Mutating a minibinder against a Sel1 repeat protein

The target is a Sel1 repeat family protein from Oxalobacter paraformigenes.

Target sequence: MKKDYKEAMKWFRRAAEHGDNQAYVNIGILYGRGDGVRKDPNRAVQYYILGAQKGESEAQGLLGMAYALGKGITQDNEKALFWYKKAAGNGNIDAMKELGAIYANGRLGVKKDPEEAERWNAMAKKAEEQERN

Starting binder: EDEDEDEELIEIIDRSSDAGRSDLPVAALEFKVMNNMSDKKFRKLFKKLKEVAKENGLSDESSSQEDYKKLVKETAKEMKKE

Folding the sequences together gives this model.
Amino acid sequence: MKKDYKEAMKWFRRAAEHGDNQAYVNIGILYGRGDGVRKDPNRAVQYYILGAQKGESEAQGLLGMAYALGKGITQDNEKALFWYKKAAGNGNIDAMKELGAIYANGRLGVKKDPEEAERWNAMAKKAEEQERN
Amino acid sequence: EDEDEDEELIEIIDRSSDAGRSDLPVAALEFKVMNNMSDKKFRKLFKKLKEVAKENGLSDESSSQEDYKKLVKETAKEMKKE
């Protein structure tokens, strides 16, 4: 069954007008996948930036990934790390785990640093425990 | 009057992206975030950027994101002087 992504887009745009910053993430995902719109990674990134500016940690994590992969925006290791760290600082557990992996494996231009990796992994574990409580 | 000042950033961005200058909104939004720029200041900057990018011959076909980033920085600097 084909979902009504055109109607979903209308609802997300109205939600953004009423201060629902998650709407930027949802709109960006629709453009990133081409659901109800022509696939447009560049426009997806524009919506991720809007959400990231509003403090939405999911948008910040998606923006970090876009920079890491060069999807819709020019690849940039330093900006990828910046946004992953922002997302992690705002409670994004997936970003914490990704930073752990980045430092464990020396990705995005960082030197392998098992101690830094453990600090990020410990943060992720603590955050997961707090969500359950 | 207030309607133009309150126009949603989504609508402004969509119009520019539909006009084939997708890299300009990305560069401008990056600058907005890096400088903690208000929506109102951003709307003024972006309106000027569309004009200056056209005057300087920048387009997605002939320009890089770095070209747009330089334009954003230069335009914002000139607007501060004025």

Every structure and binding effect described here is a computational prediction, not a measurement.

Candidate 1. Versus the incumbent (the best design so far, here the starting binder), p.Ile13Ser with p.Lys69Trp is predicted to bind far worse. No reliable pose emerges. Binder Ile13, in helix 2, rests against target Gln46 and Leu50, while Lys69, in helix 5, lies near the like-charged target Lys79. Serine gives up hydrophobic surface and tryptophan adds bulk; either could be responsible.

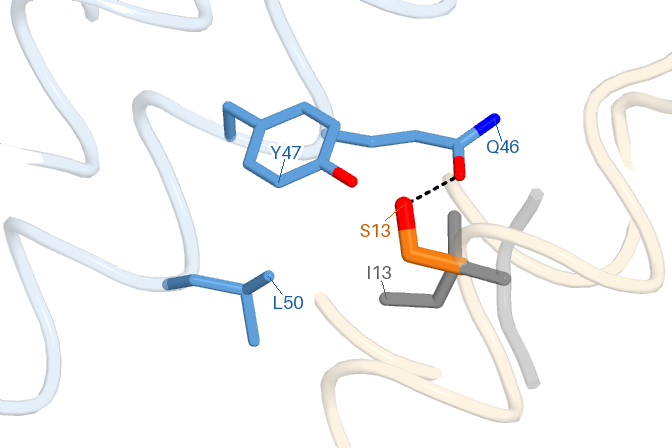
The p.Ile13Ser site with target Gln46, Tyr47 and Leu50, showing the old side chain in gray, the new in orange and target residues in blue. The close-ups each come from a single predicted structure, whose polar contacts are dashed; the text counts only contacts that most of the models share.

Candidate 2. With p.Lys69Tyr, the modelled complex seems about as tightly bound. The positive charge near target Lys79 disappears, but tyrosine finds no lasting contact, which suggests that the repulsion costs little. The incumbent stays.

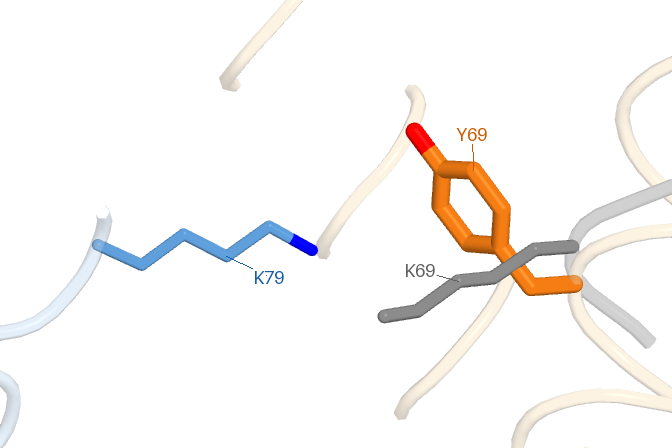
The p.Lys69Tyr site with target Lys79.

Candidate 3. The p.Ser17Leu variant may well bind less tightly than the incumbent, by prediction. Binder Ser17, in helix 2, only grazes target Arg43 and Gln46. A larger, nonpolar side chain may fit poorly beside these polar groups, though the variant's placement is too uncertain to tell.

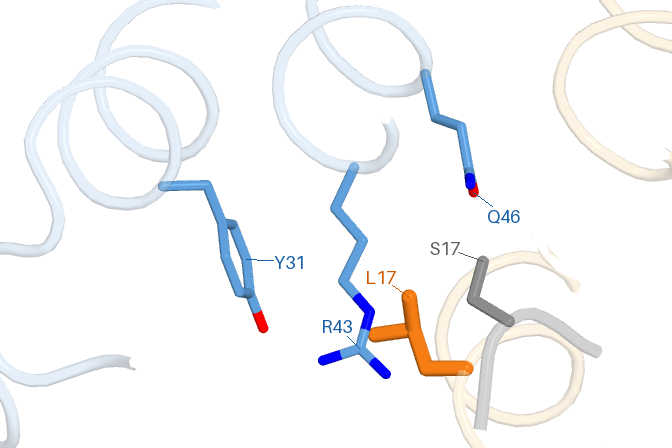
The p.Ser17Leu site with target Tyr31, Arg43 and Gln46.

Candidate 4. Against the incumbent, p.Val26Leu with p.Met37Gln is predicted to bind far worse. Binder Val26, in helix 3, nestles against target Gln46 and Ile73, and the backbone of loop residue Met37 hydrogen-bonds to target Gln53. Leucine could crowd its site or glutamine could alter the loop, but there is no dependable model to check.

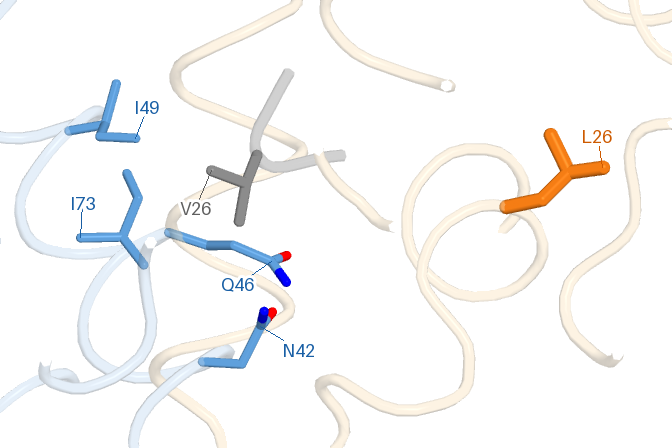
The p.Val26Leu variant laid onto the earlier pose, with target Asn42, Gln46, Ile49 and Ile73.

Candidate 5. With p.Asp14Met and p.Val33Trp, the predicted complex seems far more loosely bound, and its arrangement is uncertain. Binder Asp14 forms salt bridges with target Arg13 and Arg43 and a hydrogen bond to Tyr47, a role methionine cannot fill. Binder Val33, in helix 3, meets target Gln53 and Trp83, where tryptophan may be too large. The two effects cannot be separated.

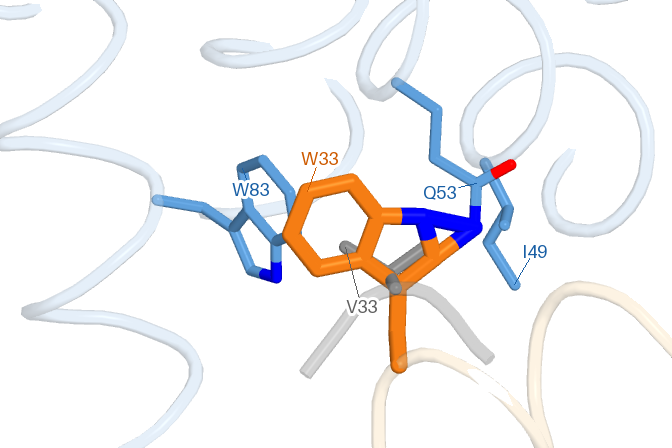
The p.Val33Trp site with target Ile49, Gln53 and Trp83.

Candidate 6. The variant carrying p.Glu11Asp and p.Tyr68Phe may well bind more tightly than the incumbent, the calculation indicates. Binder Glu11, in helix 2, sits near the like-charged target Glu17; the shorter aspartate instead forms a salt bridge with target Arg13. Binder position 68, in helix 5, has no persistent target contact before or after. The bridge is a plausible explanation, though neither mutation is tested alone. Both carry forward.

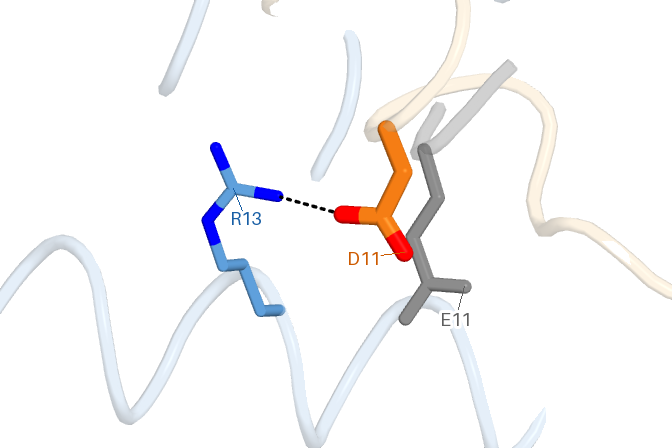
The p.Glu11Asp site with target Arg13.

Candidate 7. Versus the new incumbent, p.Asp6Met is predicted to bind far worse. Binder Asp6, in helix 1, has no lasting target contact, whereas methionine reaches target Tyr24. However, binder Asp14 and Asp18 lose their salt bridges to target Arg43, Ile10 leaves target Tyr47, and Glu7 approaches the like-charged target Glu17. The new hydrophobic contact apparently comes at the expense of helix 2.

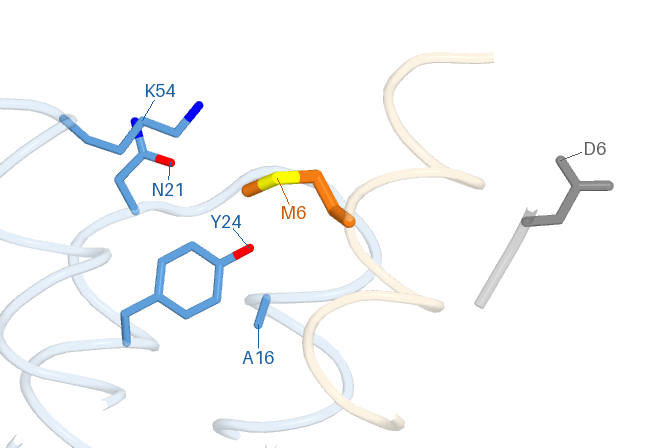
The p.Asp6Met site, with the old binder laid onto the new pose beside target Ala16, Asn21, Tyr24 and Lys54.

Candidate 8. With p.Pro25Arg, the computed complex seems about as tightly bound. Binder Pro25, in helix 3, lies against target Gln46. Arginine keeps that contact and adds a hydrogen bond, but brings positive charge near target Arg43. Binder Asp18 loses its bridge to Arg43, and Asp23 its hydrogen bond to target Asn42. Gains and losses appear to cancel, and the incumbent stays.

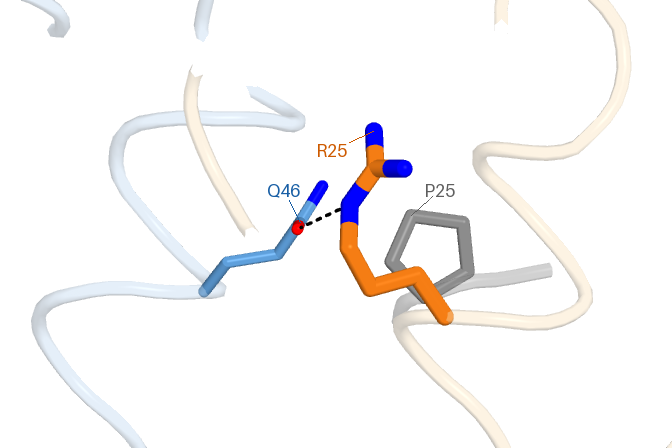
The p.Pro25Arg site with target Gln46.

Candidate 9. The p.Lys32Leu and p.Val33Ile variant may well bind far less tightly than the incumbent, according to the prediction. Its pose is unresolved. In helix 3, binder Lys32 hydrogen-bonds to target Gln53, which a leucine side chain cannot do. Isoleucine adds bulk where Val33 already touches target Ile49, Gln53 and Trp83. Either mutation could contribute.

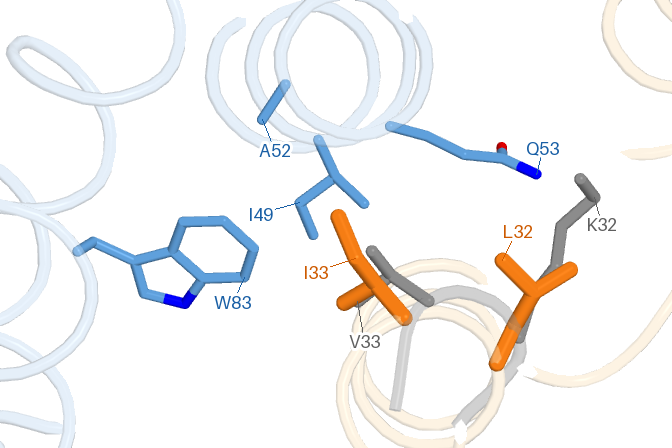
The p.Val33Ile and p.Lys32Leu sites with target Ile49, Ala52, Gln53 and Trp83.

Candidate 10. Against the incumbent, p.Lys32Leu with p.Glu66Arg is predicted to bind far worse, with no trustworthy pose. Binder Glu66, in helix 5, only brushes target Thr74. The recurrence of leucine points toward the lost hydrogen bond to target Gln53, but the charge reversal at 66 could also matter.

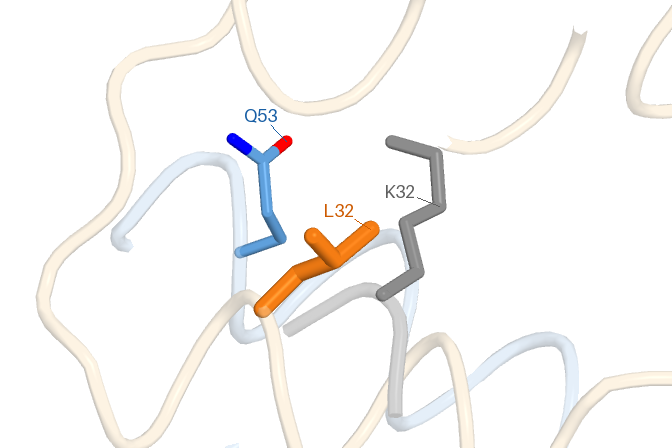
The p.Lys32Leu site with target Gln53.

Candidate 11. With p.Asp18Trp and p.Glu30Phe, the modelled complex seems far more loosely bound and cannot be placed reliably. Binder Asp18 pairs with target Arg43, while Glu30, in helix 3, pairs with target Lys79 and hydrogen-bonds to Tyr67. Aromatic rings cannot replace these salt bridges, a likely cost whose division between the sites is unknown.

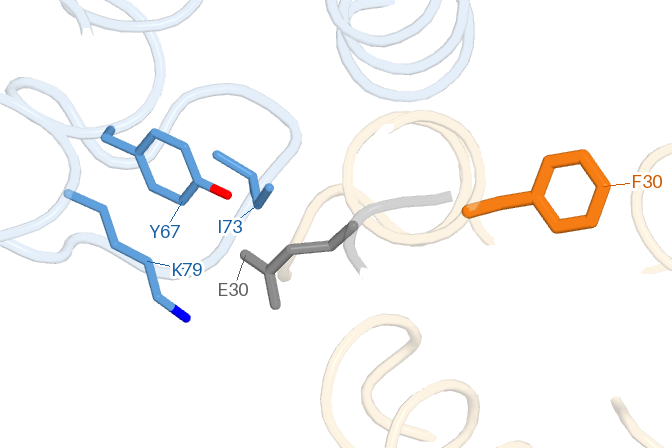
The p.Glu30Phe variant laid onto the earlier pose, with target Tyr67, Ile73 and Lys79.

Candidate 12. Taken alone, p.Val33Ala may well give tighter predicted binding than the incumbent. Alanine gives up valine's contact with target Ile49 but still touches Gln53 and Trp83. No added attraction explains the gain. A smaller side chain may let helix 3 settle more comfortably, consistent with the poor results for pairs containing tryptophan or isoleucine here. The mutation carries forward.

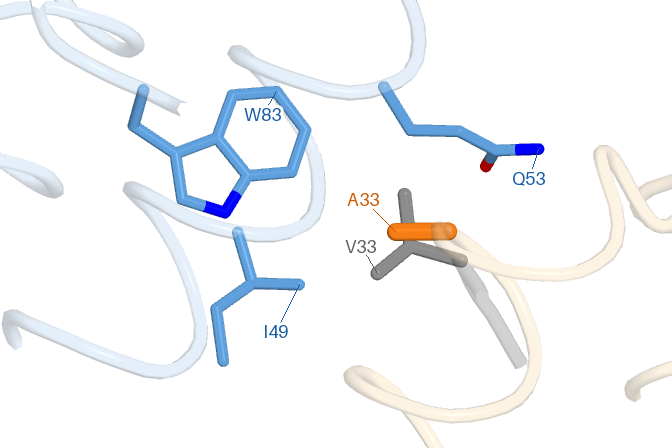
The p.Val33Ala site with target Ile49, Gln53 and Trp83.

Candidate 13. Versus the updated incumbent, p.Met37Gln with p.Gln65Glu is predicted to bind far worse. The model gives no clear pose. Binder Gln65, in helix 5, hydrogen-bonds to target Thr74, and glutamate replaces its amide with a charged group that cannot donate such bonds. Met37, whose backbone meets target Gln53, is again replaced in a pair, so its share remains unclear.

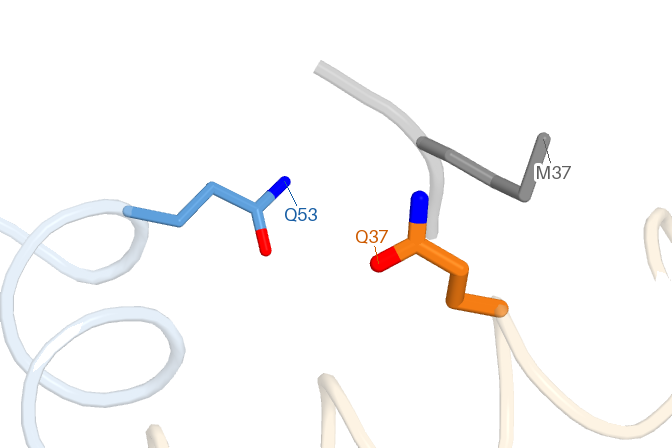
The p.Met37Gln variant laid onto the earlier pose, with target Gln53.

Candidate 14. With p.Leu9Lys and p.Ala33Glu, the computed complex seems far more loosely bound, and its geometry is doubtful. Binder Leu9, in helix 2, covers target Leu50, and Ala33 sits against target Gln53 and Trp83. Both mutations put charge into largely nonpolar contacts, where shedding water is probably costly.

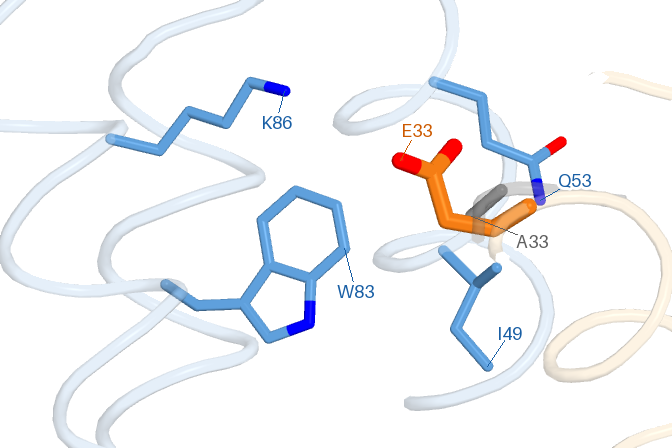
The p.Ala33Glu site with target Ile49, Gln53, Trp83 and Lys86.

Candidate 15. On its own, p.Met37Ser may well make predicted binding far weaker than the incumbent's. No convincing pose remains. The hydrogen bond to target Gln53 uses the binder's backbone, which serine retains, so the contacts do not explain the loss. Methionine may support the loop's shape, an inference that also fits both pairs containing glutamine here.

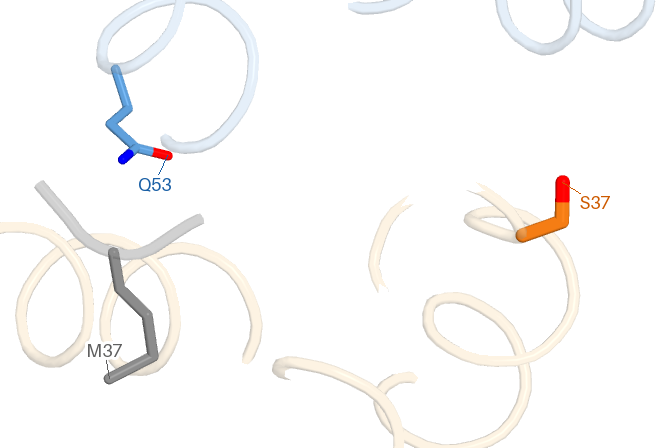
The p.Met37Ser variant laid onto the earlier pose, with target Gln53.

Candidate 16. Against the incumbent, p.Ile10Val with p.Pro25Asn is predicted to bind far better. In helix 2, valine drops isoleucine's contacts with target Ala16 and Ile27, keeps Arg13, Tyr24 and Tyr47, and gains a backbone hydrogen bond to Tyr47. Asparagine hydrogen-bonds to target Gln46, as arginine did, but without placing positive charge near Arg43. Binder Lys32 also comes to rest on target Leu50. Closer seating and an uncharged hydrogen-bond partner may both help, though neither mutation is isolated. Both carry forward.

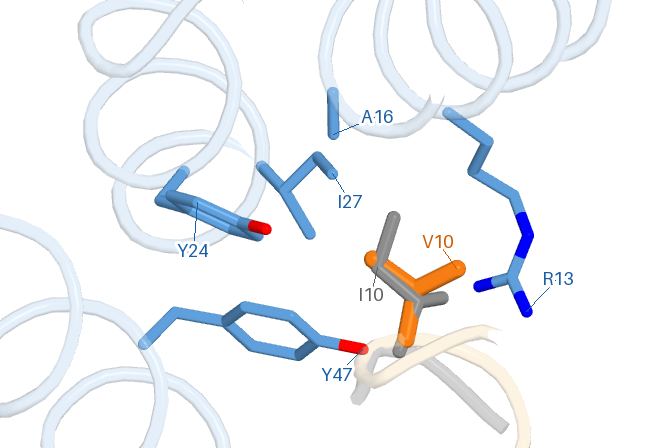
The p.Ile10Val site with target Arg13, Ala16, Tyr24, Ile27 and Tyr47.

Candidate 17. With p.Asp14Asn and p.Asp18Glu, the predicted complex seems more loosely bound than the new incumbent. Asparagine hydrogen-bonds to target Tyr31 and Tyr47, with a backbone hydrogen bond involving Arg43, but the salt bridges to Arg13 and Arg43 are gone. Glutamate at 18 keeps the charge yet loses its own bridge to Arg43. Neutral bonds apparently cannot make up for these ion pairs.

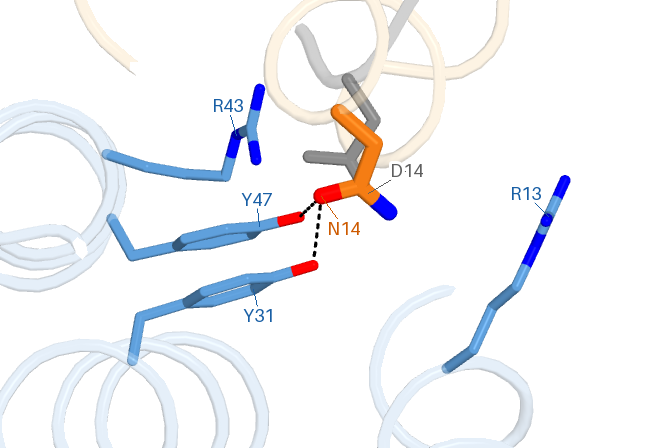
The p.Asp14Asn site with target Arg13, Tyr31, Arg43 and Tyr47.

Candidate 18. The p.Glu1Asn and p.Asn36Asp variant may well bind about as tightly as the incumbent, by prediction. Binder position 1 has no stable target contact in either form, and loop residue 36 hydrogen-bonds to target Gln53 as either amide or acid. The preserved contact fits the unchanged result, and the incumbent stays.

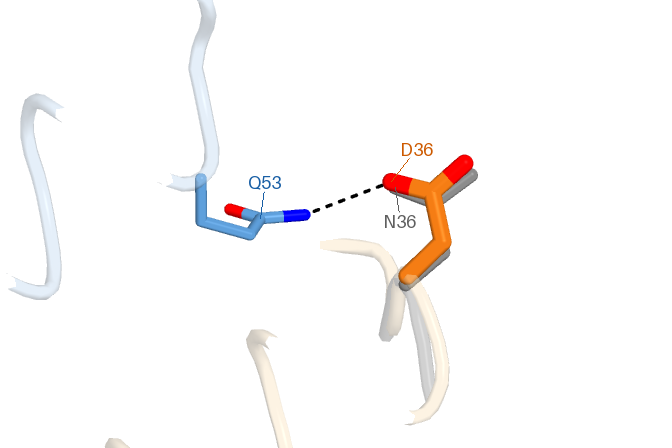
The p.Asn36Asp site with target Gln53.

The best design overall is candidate 16, carrying p.Ile10Val, p.Glu11Asp, p.Pro25Asn, p.Val33Ala and p.Tyr68Phe. It is predicted to bind far better than the starting binder, with a confidently modelled interface.

Final binder: EDEDEDEELVDIIDRSSDAGRSDLNVAALEFKAMNNMSDKKFRKLFKKLKEVAKENGLSDESSSQEDFKKLVKETAKEMKKE

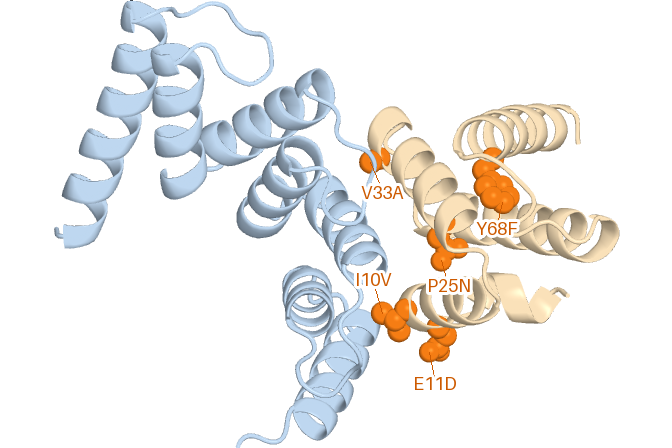
The whole final complex, with the target pale blue, the binder pale orange and side chains that differ from the start as orange spheres.

Against this target, the predictions favor an interface carried by binder helices 2 and 3 and the following loop. Aspartates at binder positions 11, 14 and 18 suit target Arg13 and Arg43, and Glu30 suits target Lys79 and Tyr67. Hydrophobic Leu9, Ile13 and Leu29 cover target Leu50, while Val10 meets target Tyr24 and Tyr47 and Val26 meets target Ile73. Small residues are favored at 17 and 33, a neutral amide at 25 beside target Gln46, and Lys32 and Met37 beside target Gln53. Many of these preferences rest on paired mutations or modelled contacts alone; those at 17, 33 and 37 have support from single mutations.

The predictions argue against removing the acids that face the target's arginines, adding bulk at 17 or 33, burying charge in the nonpolar contacts, replacing Met37, or gaining a peripheral contact that disturbs helix 2. Binder positions 1, 36 and 69 appear more tolerant.